Engineer: What surface does this nanobody cover?

Analyst: A mostly helical face of a DUF982 domain-containing protein from Rhizobium, along with neighbouring loops. Every structure and outcome here is a computational prediction, with no experimental measurement behind it.

Engineer: The target sequence is: MTIFEKPIQPRDFRCLSLAVMSWYRHFGIKVGEHDSQILCSAAIQLFNDGTTDVEALTAGLLEMFPAPDLLKINAPTSQSIH

The starting nanobody is: EVQLLESGGGEVQPGGSLRLSCAASGFTSRPLFMSWYRQAPGKQREWVSTILLSGETYYAESVKGRFTISRDNAKNTLYLQMSSLRAEDTAVYYCAALALVYDPDDPDDSEVKDYWGQGTLVTVKP

Predicted structure:
């Protein structure tokens, strides 16, 4: 196993929050609970995979969700490229 | 206005249990993280536990296995169930929230904002 889960520290919650906020600022859209929940879960996944810097977390979120529409999933598991 | 109101503090014997509550009001959307902190007399404020919107929970090593954080989304209330209490758990316990505050019509506002309650005292008798 080459990936470690890191213990989250209090300052990490602020870093995760700043990364999620940076995603909203990038698209200029209003904060929403549903969107924030998805973004926060993704940011934690990136953190657990070793990405702990605010700028790197933000970049990772933009790669995973490069458009706001991707947070509003209508096709839950059907992917055209499976 | 945003308010965090703690309750449930009091005196308890060693080994006893206590449940703290924190009623949250005034948020336009629920905070991304809600936390408990504590401050014993003459000491720095210490992180205790955090719960996410997703329901994931995190604990300081000193309280793991003894304390359980939870929330009731319908009531906007945060809880801390404390058990196996020790004298070193004596402190003022604070409810805290980290919320995202962004409005595209006013982008110069604070992006990530901390909110704090006034605290509730827990005394574990020696």
């Amino acid at each position: 196993m080459t990936i470690f889960e890191k213990p989250i520290q209090p300052r990490d919650f602020r870093c995760l929050s700043l990364a999620v906020m940076s995603w909203y600022r990038h698209f200029g859209i209003k904060v929403g609970e549903h969107d924030s929940q998805i973004l926060c879960s993704a940011a934690i996944q990136l953190f657990n995979d070793g990405t702990t810097d605010v700028e790197a977390l933000t970049a990772g979120l933009l790669e995973m969700f490069p458009a706001p529409d991707l947070l509003k999933i209508n096709a839950p598991t059907s992917q055209s490229i499976h | 206005e945003v308010q965090l109101l703690e309750s449930g503090g009091g005196e308890v014997q060693p080994g006893g249990s206590l449940r703290l509550s924190c009623a949250a009001s005034g948020f336009t959307s629920r905070p991304l993280f809600m936390s408990w902190y504590r401050q014993a007399p003459g000491k720095q404020r210490e992180w205790v536990s955090t719960i996410l919107l997703s329901g994931e929970t995190y604990y300081a090593e000193s309280v793991k296995g003894r304390f359980t954080i939870s929330r009731d989304n319908a009531k906007n209330t945060l809880y801390l169930q404390m058990s196996s209490l020790r004298a070193e758990d004596t402190a003022v316990y604070y409810c805290a929230a980290l919320a995202l505050v962004y409005d595209p019509d006013d982008p110069d506002d604070s992006e990530v904002k901390d909110y704090w309650g006034q605290g509730t005292l827990v005394t574990v008798k020696p």

Numbering runs sequentially along each chain, without an antibody scheme. Each trial makes substitutions in the parent, the best binder so far.

The first changes glutamate 111 to glutamine and valine 112 to glutamate, both in CDR3. Glu111 grazes target Met21 and Arg25, while Val112 lies against target Arg14, Ser17 and Leu18, with a backbone hydrogen bond to Arg14. Would this be a stronger or a weaker candidate?

Analyst: Neither; it is predicted to be about equivalent, so the parent stays. Gln111 still brushes Met21. Glu112 forms a salt bridge with Arg14 and hydrogen bonds to Ser17 and the Leu18 backbone, which may compensate for losing valine's backbone bond.

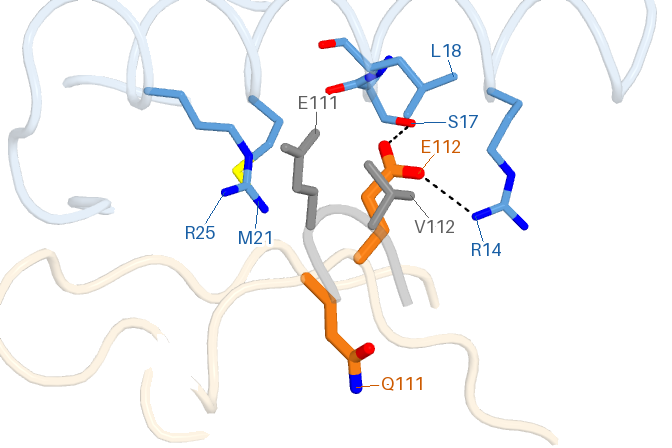
Valine 112 to glutamate and glutamate 111 to glutamine, with old side chains gray, new ones orange, and target Arg14, Ser17, Leu18, Met21 and Arg25 blue. In every panel, a dashed line is a polar contact in that particular model; the text goes by what most predictions agree on, which may be fewer bonds.

Engineer: Next in CDR3 are alanine 99 to valine and tyrosine 102 to arginine. Ala99 has no steady contact; Tyr102 touches target Met21, Arg25, Gly28, Ile29 and Val31. True or false: this would cost some binding.

Analyst: True, predicted binding falls sharply. No reliable pose emerges, so there are no new contacts to read. Arginine may be unwelcome beside the positive Arg25, or valine may disturb the loop.

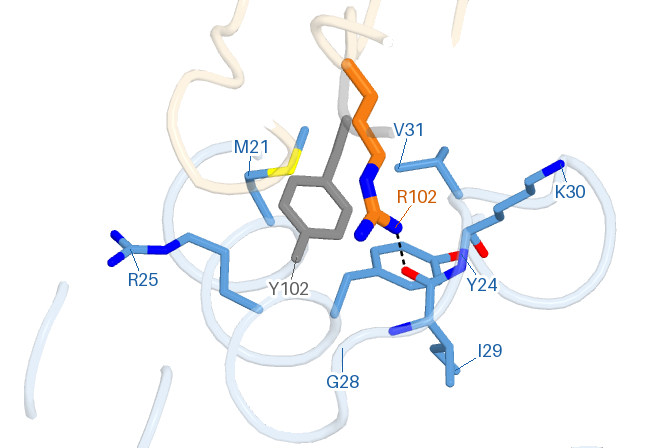
Tyrosine 102 to arginine, with target Met21, Arg25, Gly28, Ile29 and Val31.

Engineer: Take proline 104 to glutamate and valine 112 to histidine. Pro104 rests on target Lys30, and Val112 on target Arg14, Ser17 and Leu18. Is the binder improved?

Analyst: It appears not; modelled binding worsens. Glu104 touches Lys30 without forming a salt bridge. His112 hydrogen-bonds to Ser17 but loses the backbone bond to Arg14, and binder Leu98 leaves target Phe13 and Arg14. The ring may displace its neighbours, or the loop may miss proline's stiffness.

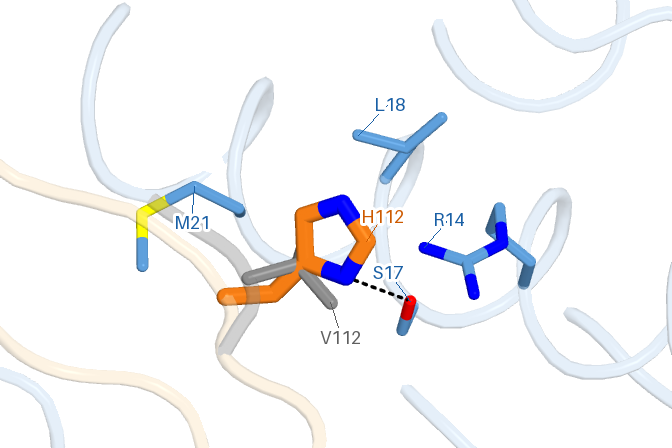
Valine 112 to histidine, with target Arg14, Ser17, Leu18 and Met21.

Engineer: Now serine 35 to isoleucine, tyrosine 58 to methionine and leucine 98 to glutamine, one in each CDR. Ser35 makes no lasting contact, Tyr58 touches target Ile8 and Phe13, and Leu98 touches target Phe13 and Arg14. What's the likely effect?

Analyst: A gain in predicted binding, and this becomes the parent. Ile35 reaches Phe13, and Met58 settles on target Ile44. Gln98 keeps Phe13 and hydrogen-bonds to target Ser17 and the Arg14 backbone. Flexible methionine plausibly suits the hydrophobic patch and an amide its polar border, but no single substitution can take the credit.

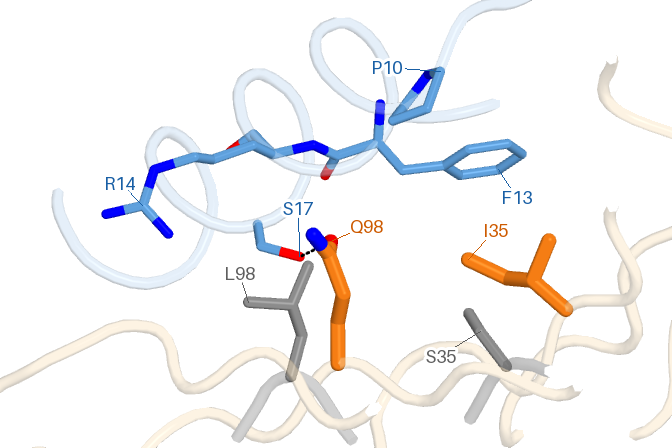
Leucine 98 to glutamine and serine 35 to isoleucine, with target Pro10, Phe13, Arg14 and Ser17.

Engineer: Then methionine 58 to glycine and valine 112 to phenylalanine. Met58 sits on target Ile44; Val112 now covers target Ser17, Leu18 and Met21. How does predicted affinity change?

Analyst: It holds about steady, and the parent is kept. Gly58 gives up Ile44, while Phe112 lies on target Arg14, Ser17 and Leu18. Binder Leu52 and Glu56 gain contact with target Ile3, and binder Thr57 bonds to it backbone to backbone, perhaps offsetting the missing methionine.

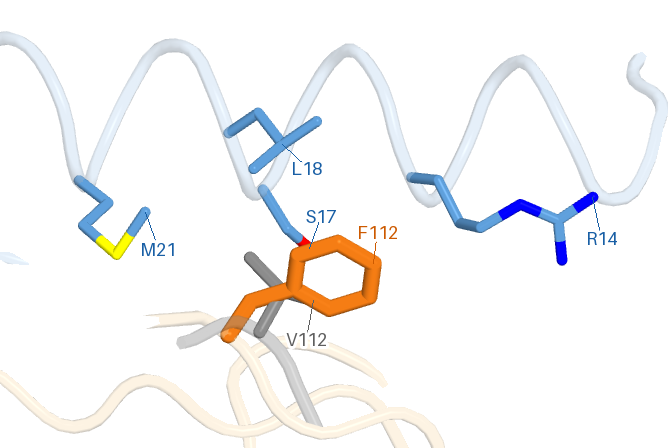
Valine 112 to phenylalanine, with target Arg14, Ser17, Leu18 and Met21.

Engineer: Consider threonine 50 to valine, leucine 52 to lysine and proline 107 to threonine. In CDR2, Thr50 meets target Phe13 and Leu52 target Ile44; in CDR3, Pro107 skims target Arg25. What do you predict for engagement?

Analyst: Weaker engagement is expected. Val50 and Lys52 keep the same partners, and Thr107 has no steady one, so the contacts explain little. Placing a charge against hydrophobic Ile44 is one possible cost.

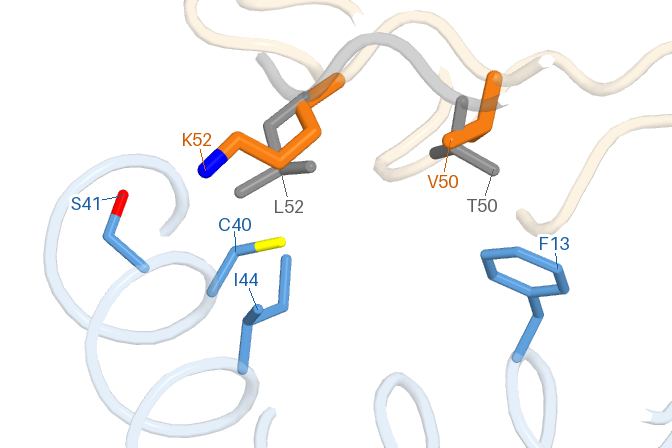
Leucine 52 to lysine and threonine 50 to valine, with target Phe13, Cys40, Ser41 and Ile44.

Engineer: Next come leucine 53 to histidine and leucine 100 to methionine. Leu53, in CDR2, lies along target Glu33, Ser36 and Gln37. Leu100, in CDR3, contacts target Val20, Met21, Tyr24 and Val31. A stronger or a weaker candidate?

Analyst: Weaker, by prediction. Met100 keeps the same partners. His53 hydrogen-bonds to Glu33 but leaves Ser36, and binder Phe33 loses target Cys40. Leucine's shape may fit better at either site, despite the added bond.

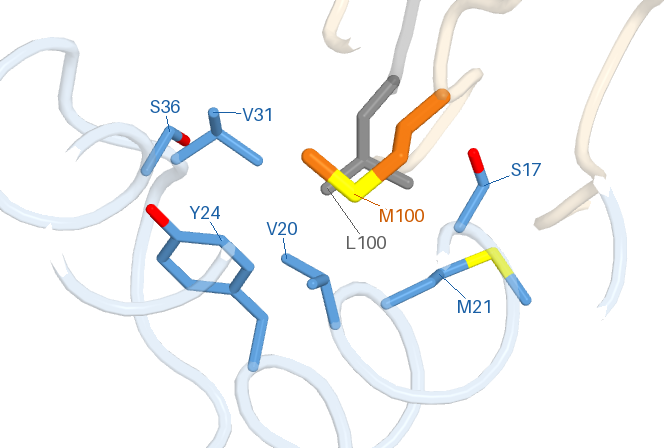
Leucine 100 to methionine, with target Val20, Met21, Tyr24 and Val31.

Engineer: Now phenylalanine 33 to proline and leucine 53 to alanine. Phe33, in CDR1, touches target Phe13, Leu16, Cys40 and Ile44, and Leu53 touches target Glu33, Ser36 and Gln37. True or false: some binding would be lost.

Analyst: True, and the computed loss is large, with no dependable pose. The phenylalanine ring spans two helical stretches of the target, so removing it probably hollows out the interface. Proline could also distort the backbone, and the shorter Ala53 may contribute.

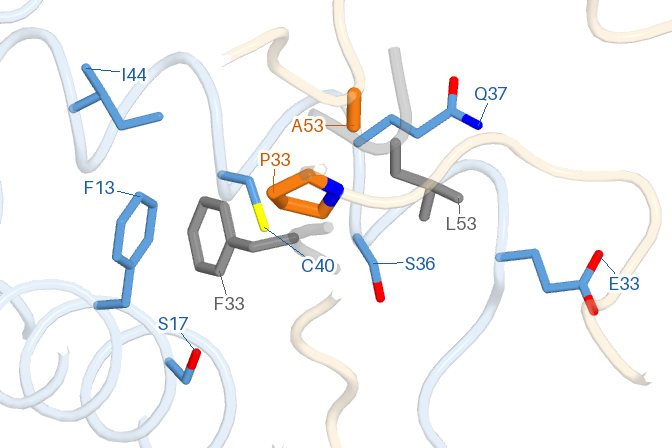
Phenylalanine 33 to proline and leucine 53 to alanine, with target Phe13, Glu33, Gln37, Cys40 and Ile44.

Engineer: Also in CDR1 are arginine 30 to serine and isoleucine 35 to tyrosine. Arg30 forms a salt bridge with target Glu33, and Ile35 touches target Phe13. Do these improve the binder?

Analyst: It appears not; predicted binding is far worse. Ser30 hardly reaches Glu33, while Tyr35 stays against Phe13. The missing salt bridge, crowding by the larger ring, or both could be responsible.

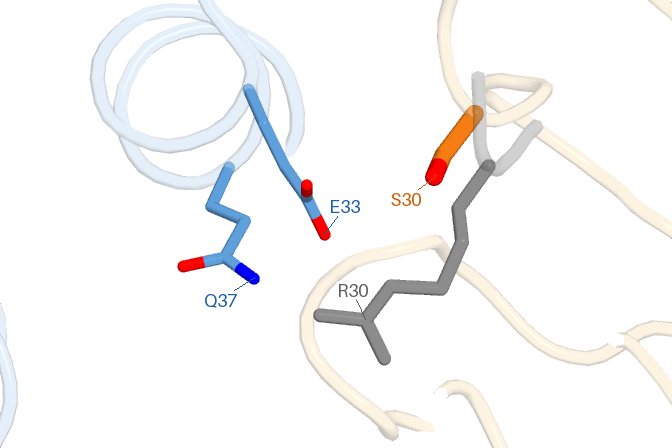
Arginine 30 to serine, with target Glu33 and Gln37.

Engineer: In CDR3, take serine 110 to isoleucine and valine 112 to isoleucine. Ser110 only brushes target Met21 and Arg25. Val112 covers target Ser17, Leu18 and Met21, with its backbone bond to Arg14. What's the likely effect?

Analyst: Likely a gain in modelled binding, and both carry into the new parent. Ile110 nestles against target Met21, Tyr24, Arg25 and Val31, adding a backbone hydrogen bond to Arg25. Ile112 keeps valine's packing without the Arg14 bond. Covering that largely hydrophobic patch from position 110 seems the likelier cause, though the substitutions come together.

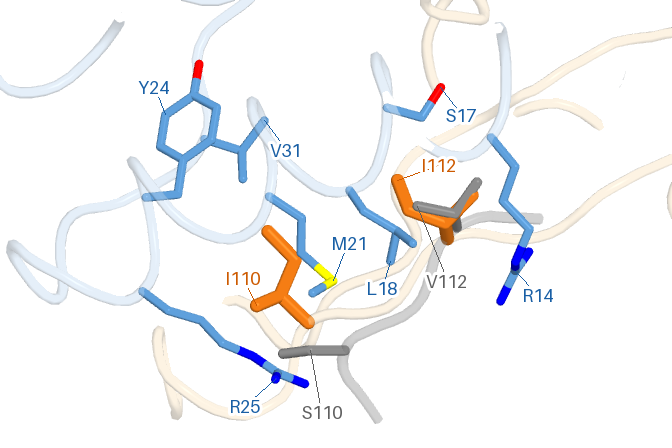
Serine 110 to isoleucine and valine 112 to isoleucine, with target Ser17, Leu18, Met21, Tyr24, Arg25 and Val31.

Engineer: Then leucine 32 to glutamine and methionine 58 to isoleucine. Leu32, in CDR1, touches target Ser17, Val20 and Cys40, and Met58 touches target Ile44. Describe the change in predicted affinity.

Analyst: Predicted affinity falls. Gln32 hydrogen-bonds to Ser17 and keeps Cys40 but loses Val20. Ile58 trades Ile44 for target Phe13, and binder Ile110 slips off target Tyr24. The new polar bond may not repay the lost hydrophobic packing.

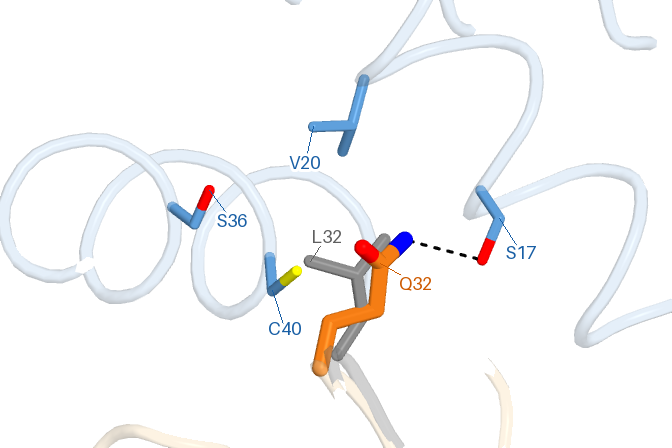
Leucine 32 to glutamine, with target Ser17, Val20, Ser36 and Cys40.

Engineer: Isoleucine 35 to serine and isoleucine 112 to valine both restore starting residues. Ile35 touches target Phe13, and Ile112 touches target Ser17, Leu18 and Met21. Predict the consequence for engagement.

Analyst: Probably stronger engagement, as modelled, making this the parent. Ser35 scarcely touches Phe13, while Val112 regains packing and a backbone bond with target Arg14, which may explain the gain. Binder Gln98 loses its bond to Ser17. Both isoleucines arrive in improved designs, yet neither appears necessary.

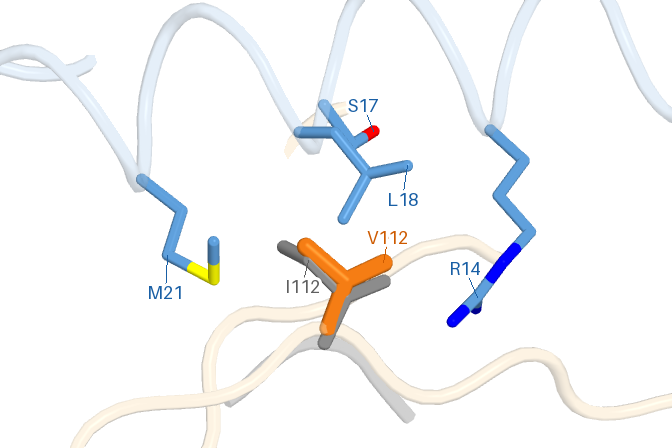
Isoleucine 112 to valine, with target Arg14, Ser17, Leu18 and Met21.

Engineer: Next are threonine 50 to valine and glutamine 98 to histidine. Both old residues lean on target Phe13. Would this candidate be stronger or weaker?

Analyst: Weaker, the predictions suggest. Both replacements still touch Phe13, so the contacts don't explain it. Val50 now features in two weaker variants, hinting that threonine's hydroxyl matters, but neither isolates it.

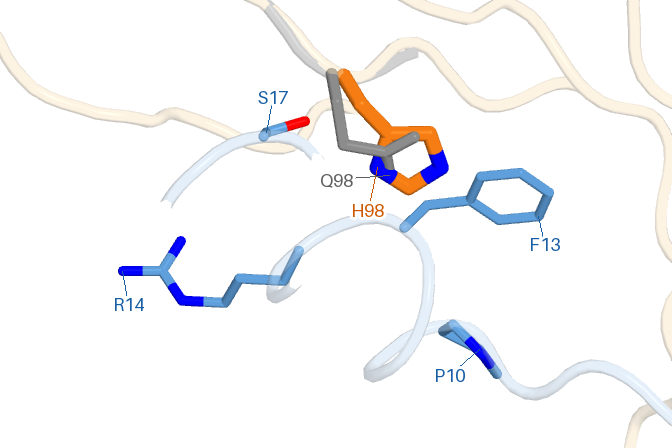
Glutamine 98 to histidine, with target Pro10, Phe13, Arg14 and Ser17.

Engineer: Consider leucine 100 to isoleucine and isoleucine 110 to tryptophan. Both old residues contact target Met21, Tyr24 and Val31, and Ile110 also holds target Arg25. True or false: this would cost binding.

Analyst: True, computed binding drops. Ile100 keeps only Met21, and Trp110 keeps Met21 and Arg25 without the backbone bond. Neither reaches Tyr24 or Val31, suggesting that this patch needs the right shape as well as hydrophobicity.

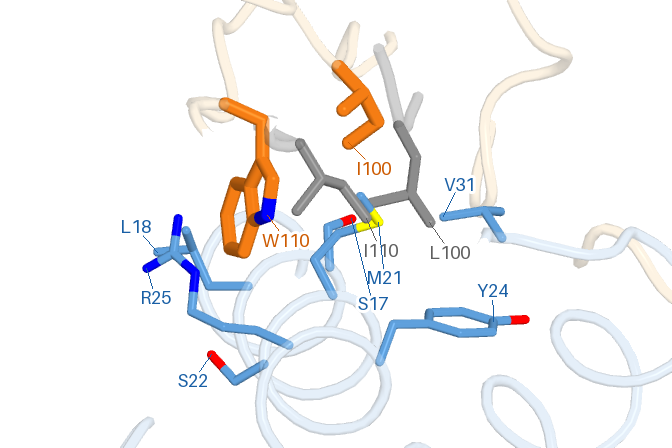
Isoleucine 110 to tryptophan and leucine 100 to isoleucine, with target Met21, Tyr24, Arg25 and Val31.

Engineer: Now proline 107 to threonine and valine 112 to glutamine. In this parent Pro107 rests on target Gly28 and Ile29, and Val112 on target Arg14, Ser17, Leu18 and Met21. Is the binder improved?

Analyst: It appears not; predicted binding hardly changes, and the parent stays. Thr107 loses steady contact, while Gln112 keeps Leu18 and hydrogen-bonds to Ser17. Binder Asp109 gains a salt bridge with target Arg25, and binder Tyr102 a hydrogen bond to the backbone of target Val31, possibly balancing the losses.

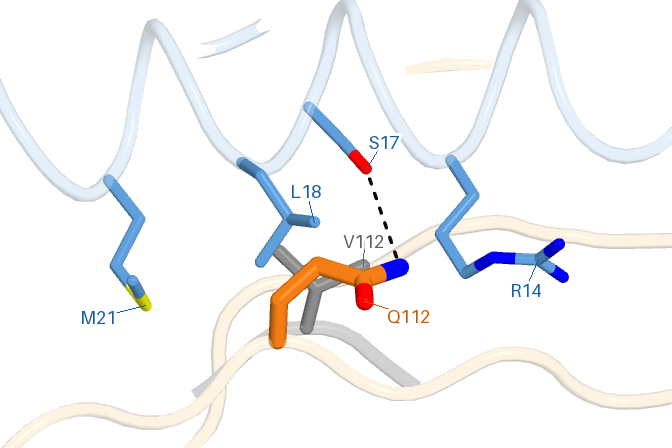
Valine 112 to glutamine, with target Arg14, Ser17, Leu18 and Met21.

Engineer: Take leucine 53 to glutamine with isoleucine 110 to tryptophan. Leu53 touches target Glu33, Ser36 and Gln37, and Ile110 touches target Met21, Tyr24, Arg25 and Val31. What's the likely effect?

Analyst: A loss in predicted binding. Gln53 keeps only Gln37. Trp110 retains Met21, Val31 and the backbone bond to Arg25, but again misses Tyr24. Both tryptophan variants also lose the hydrogen bond from binder Ser54 to target Ser41, so the bulky ring may shift the binder, though its companion substitutions could contribute.

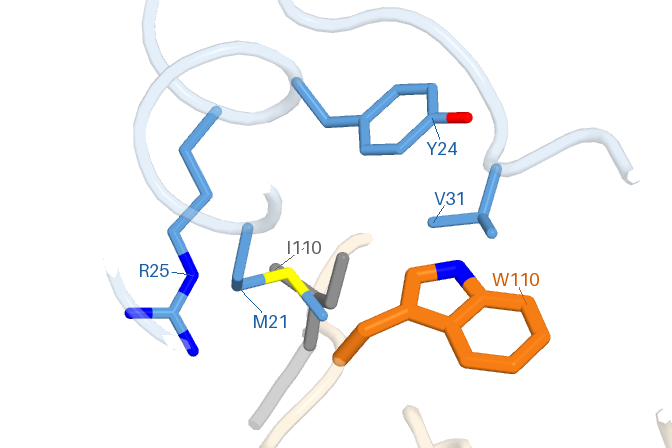
Isoleucine 110 to tryptophan, with target Met21, Tyr24, Arg25 and Val31.

Engineer: Which design comes out best overall?

Analyst: The parent from the twelfth trial: EVQLLESGGGEVQPGGSLRLSCAASGFTSRPLFMSWYRQAPGKQREWVSTILLSGETMYAESVKGRFTISRDNAKNTLYLQMSSLRAEDTAVYYCAAQALVYDPDDPDDIEVKDYWGQGTLVTVKP

It carries tyrosine 58 to methionine, leucine 98 to glutamine and serine 110 to isoleucine. Its interface is confidently modelled, and it is predicted to be a far better candidate than the start.

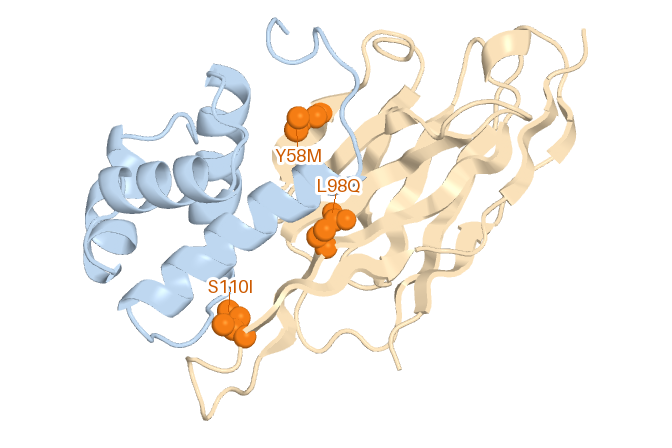
The whole final complex, with the target pale blue, the binder pale orange, and side chains that differ from the start as orange spheres.

Engineer: So what does this target want from a binder?

Analyst: The predictions favor well-fitted hydrophobic side chains on two patches, though grouped substitutions leave each position's role an inference. Around target Phe13, Cys40 and Ile44, they favor the binder's aromatic Phe33, supported by Leu32, Leu52 and Met58, with polar Thr50 and Gln98 alongside. On target Met21, Tyr24 and Val31, they favor aliphatic Leu100 and Ile110, with Tyr102 nearby.

They also favor keeping binder Leu53 along target Ser36 and Gln37, and the salt bridges from binder Arg30 to target Glu33 and from binder Asp114 to target Arg14. Binder position 35 can stay small, and 112 accepts several side chains, with valine in the best design.

They argue against removing the binder's Phe33 ring or Arg30 charge, placing positive charges at 52 or 102, making 32 or 53 polar, or putting large rings at 35 or 110. An extra hydrogen bond is no assurance of better predicted binding when packing is given up for it.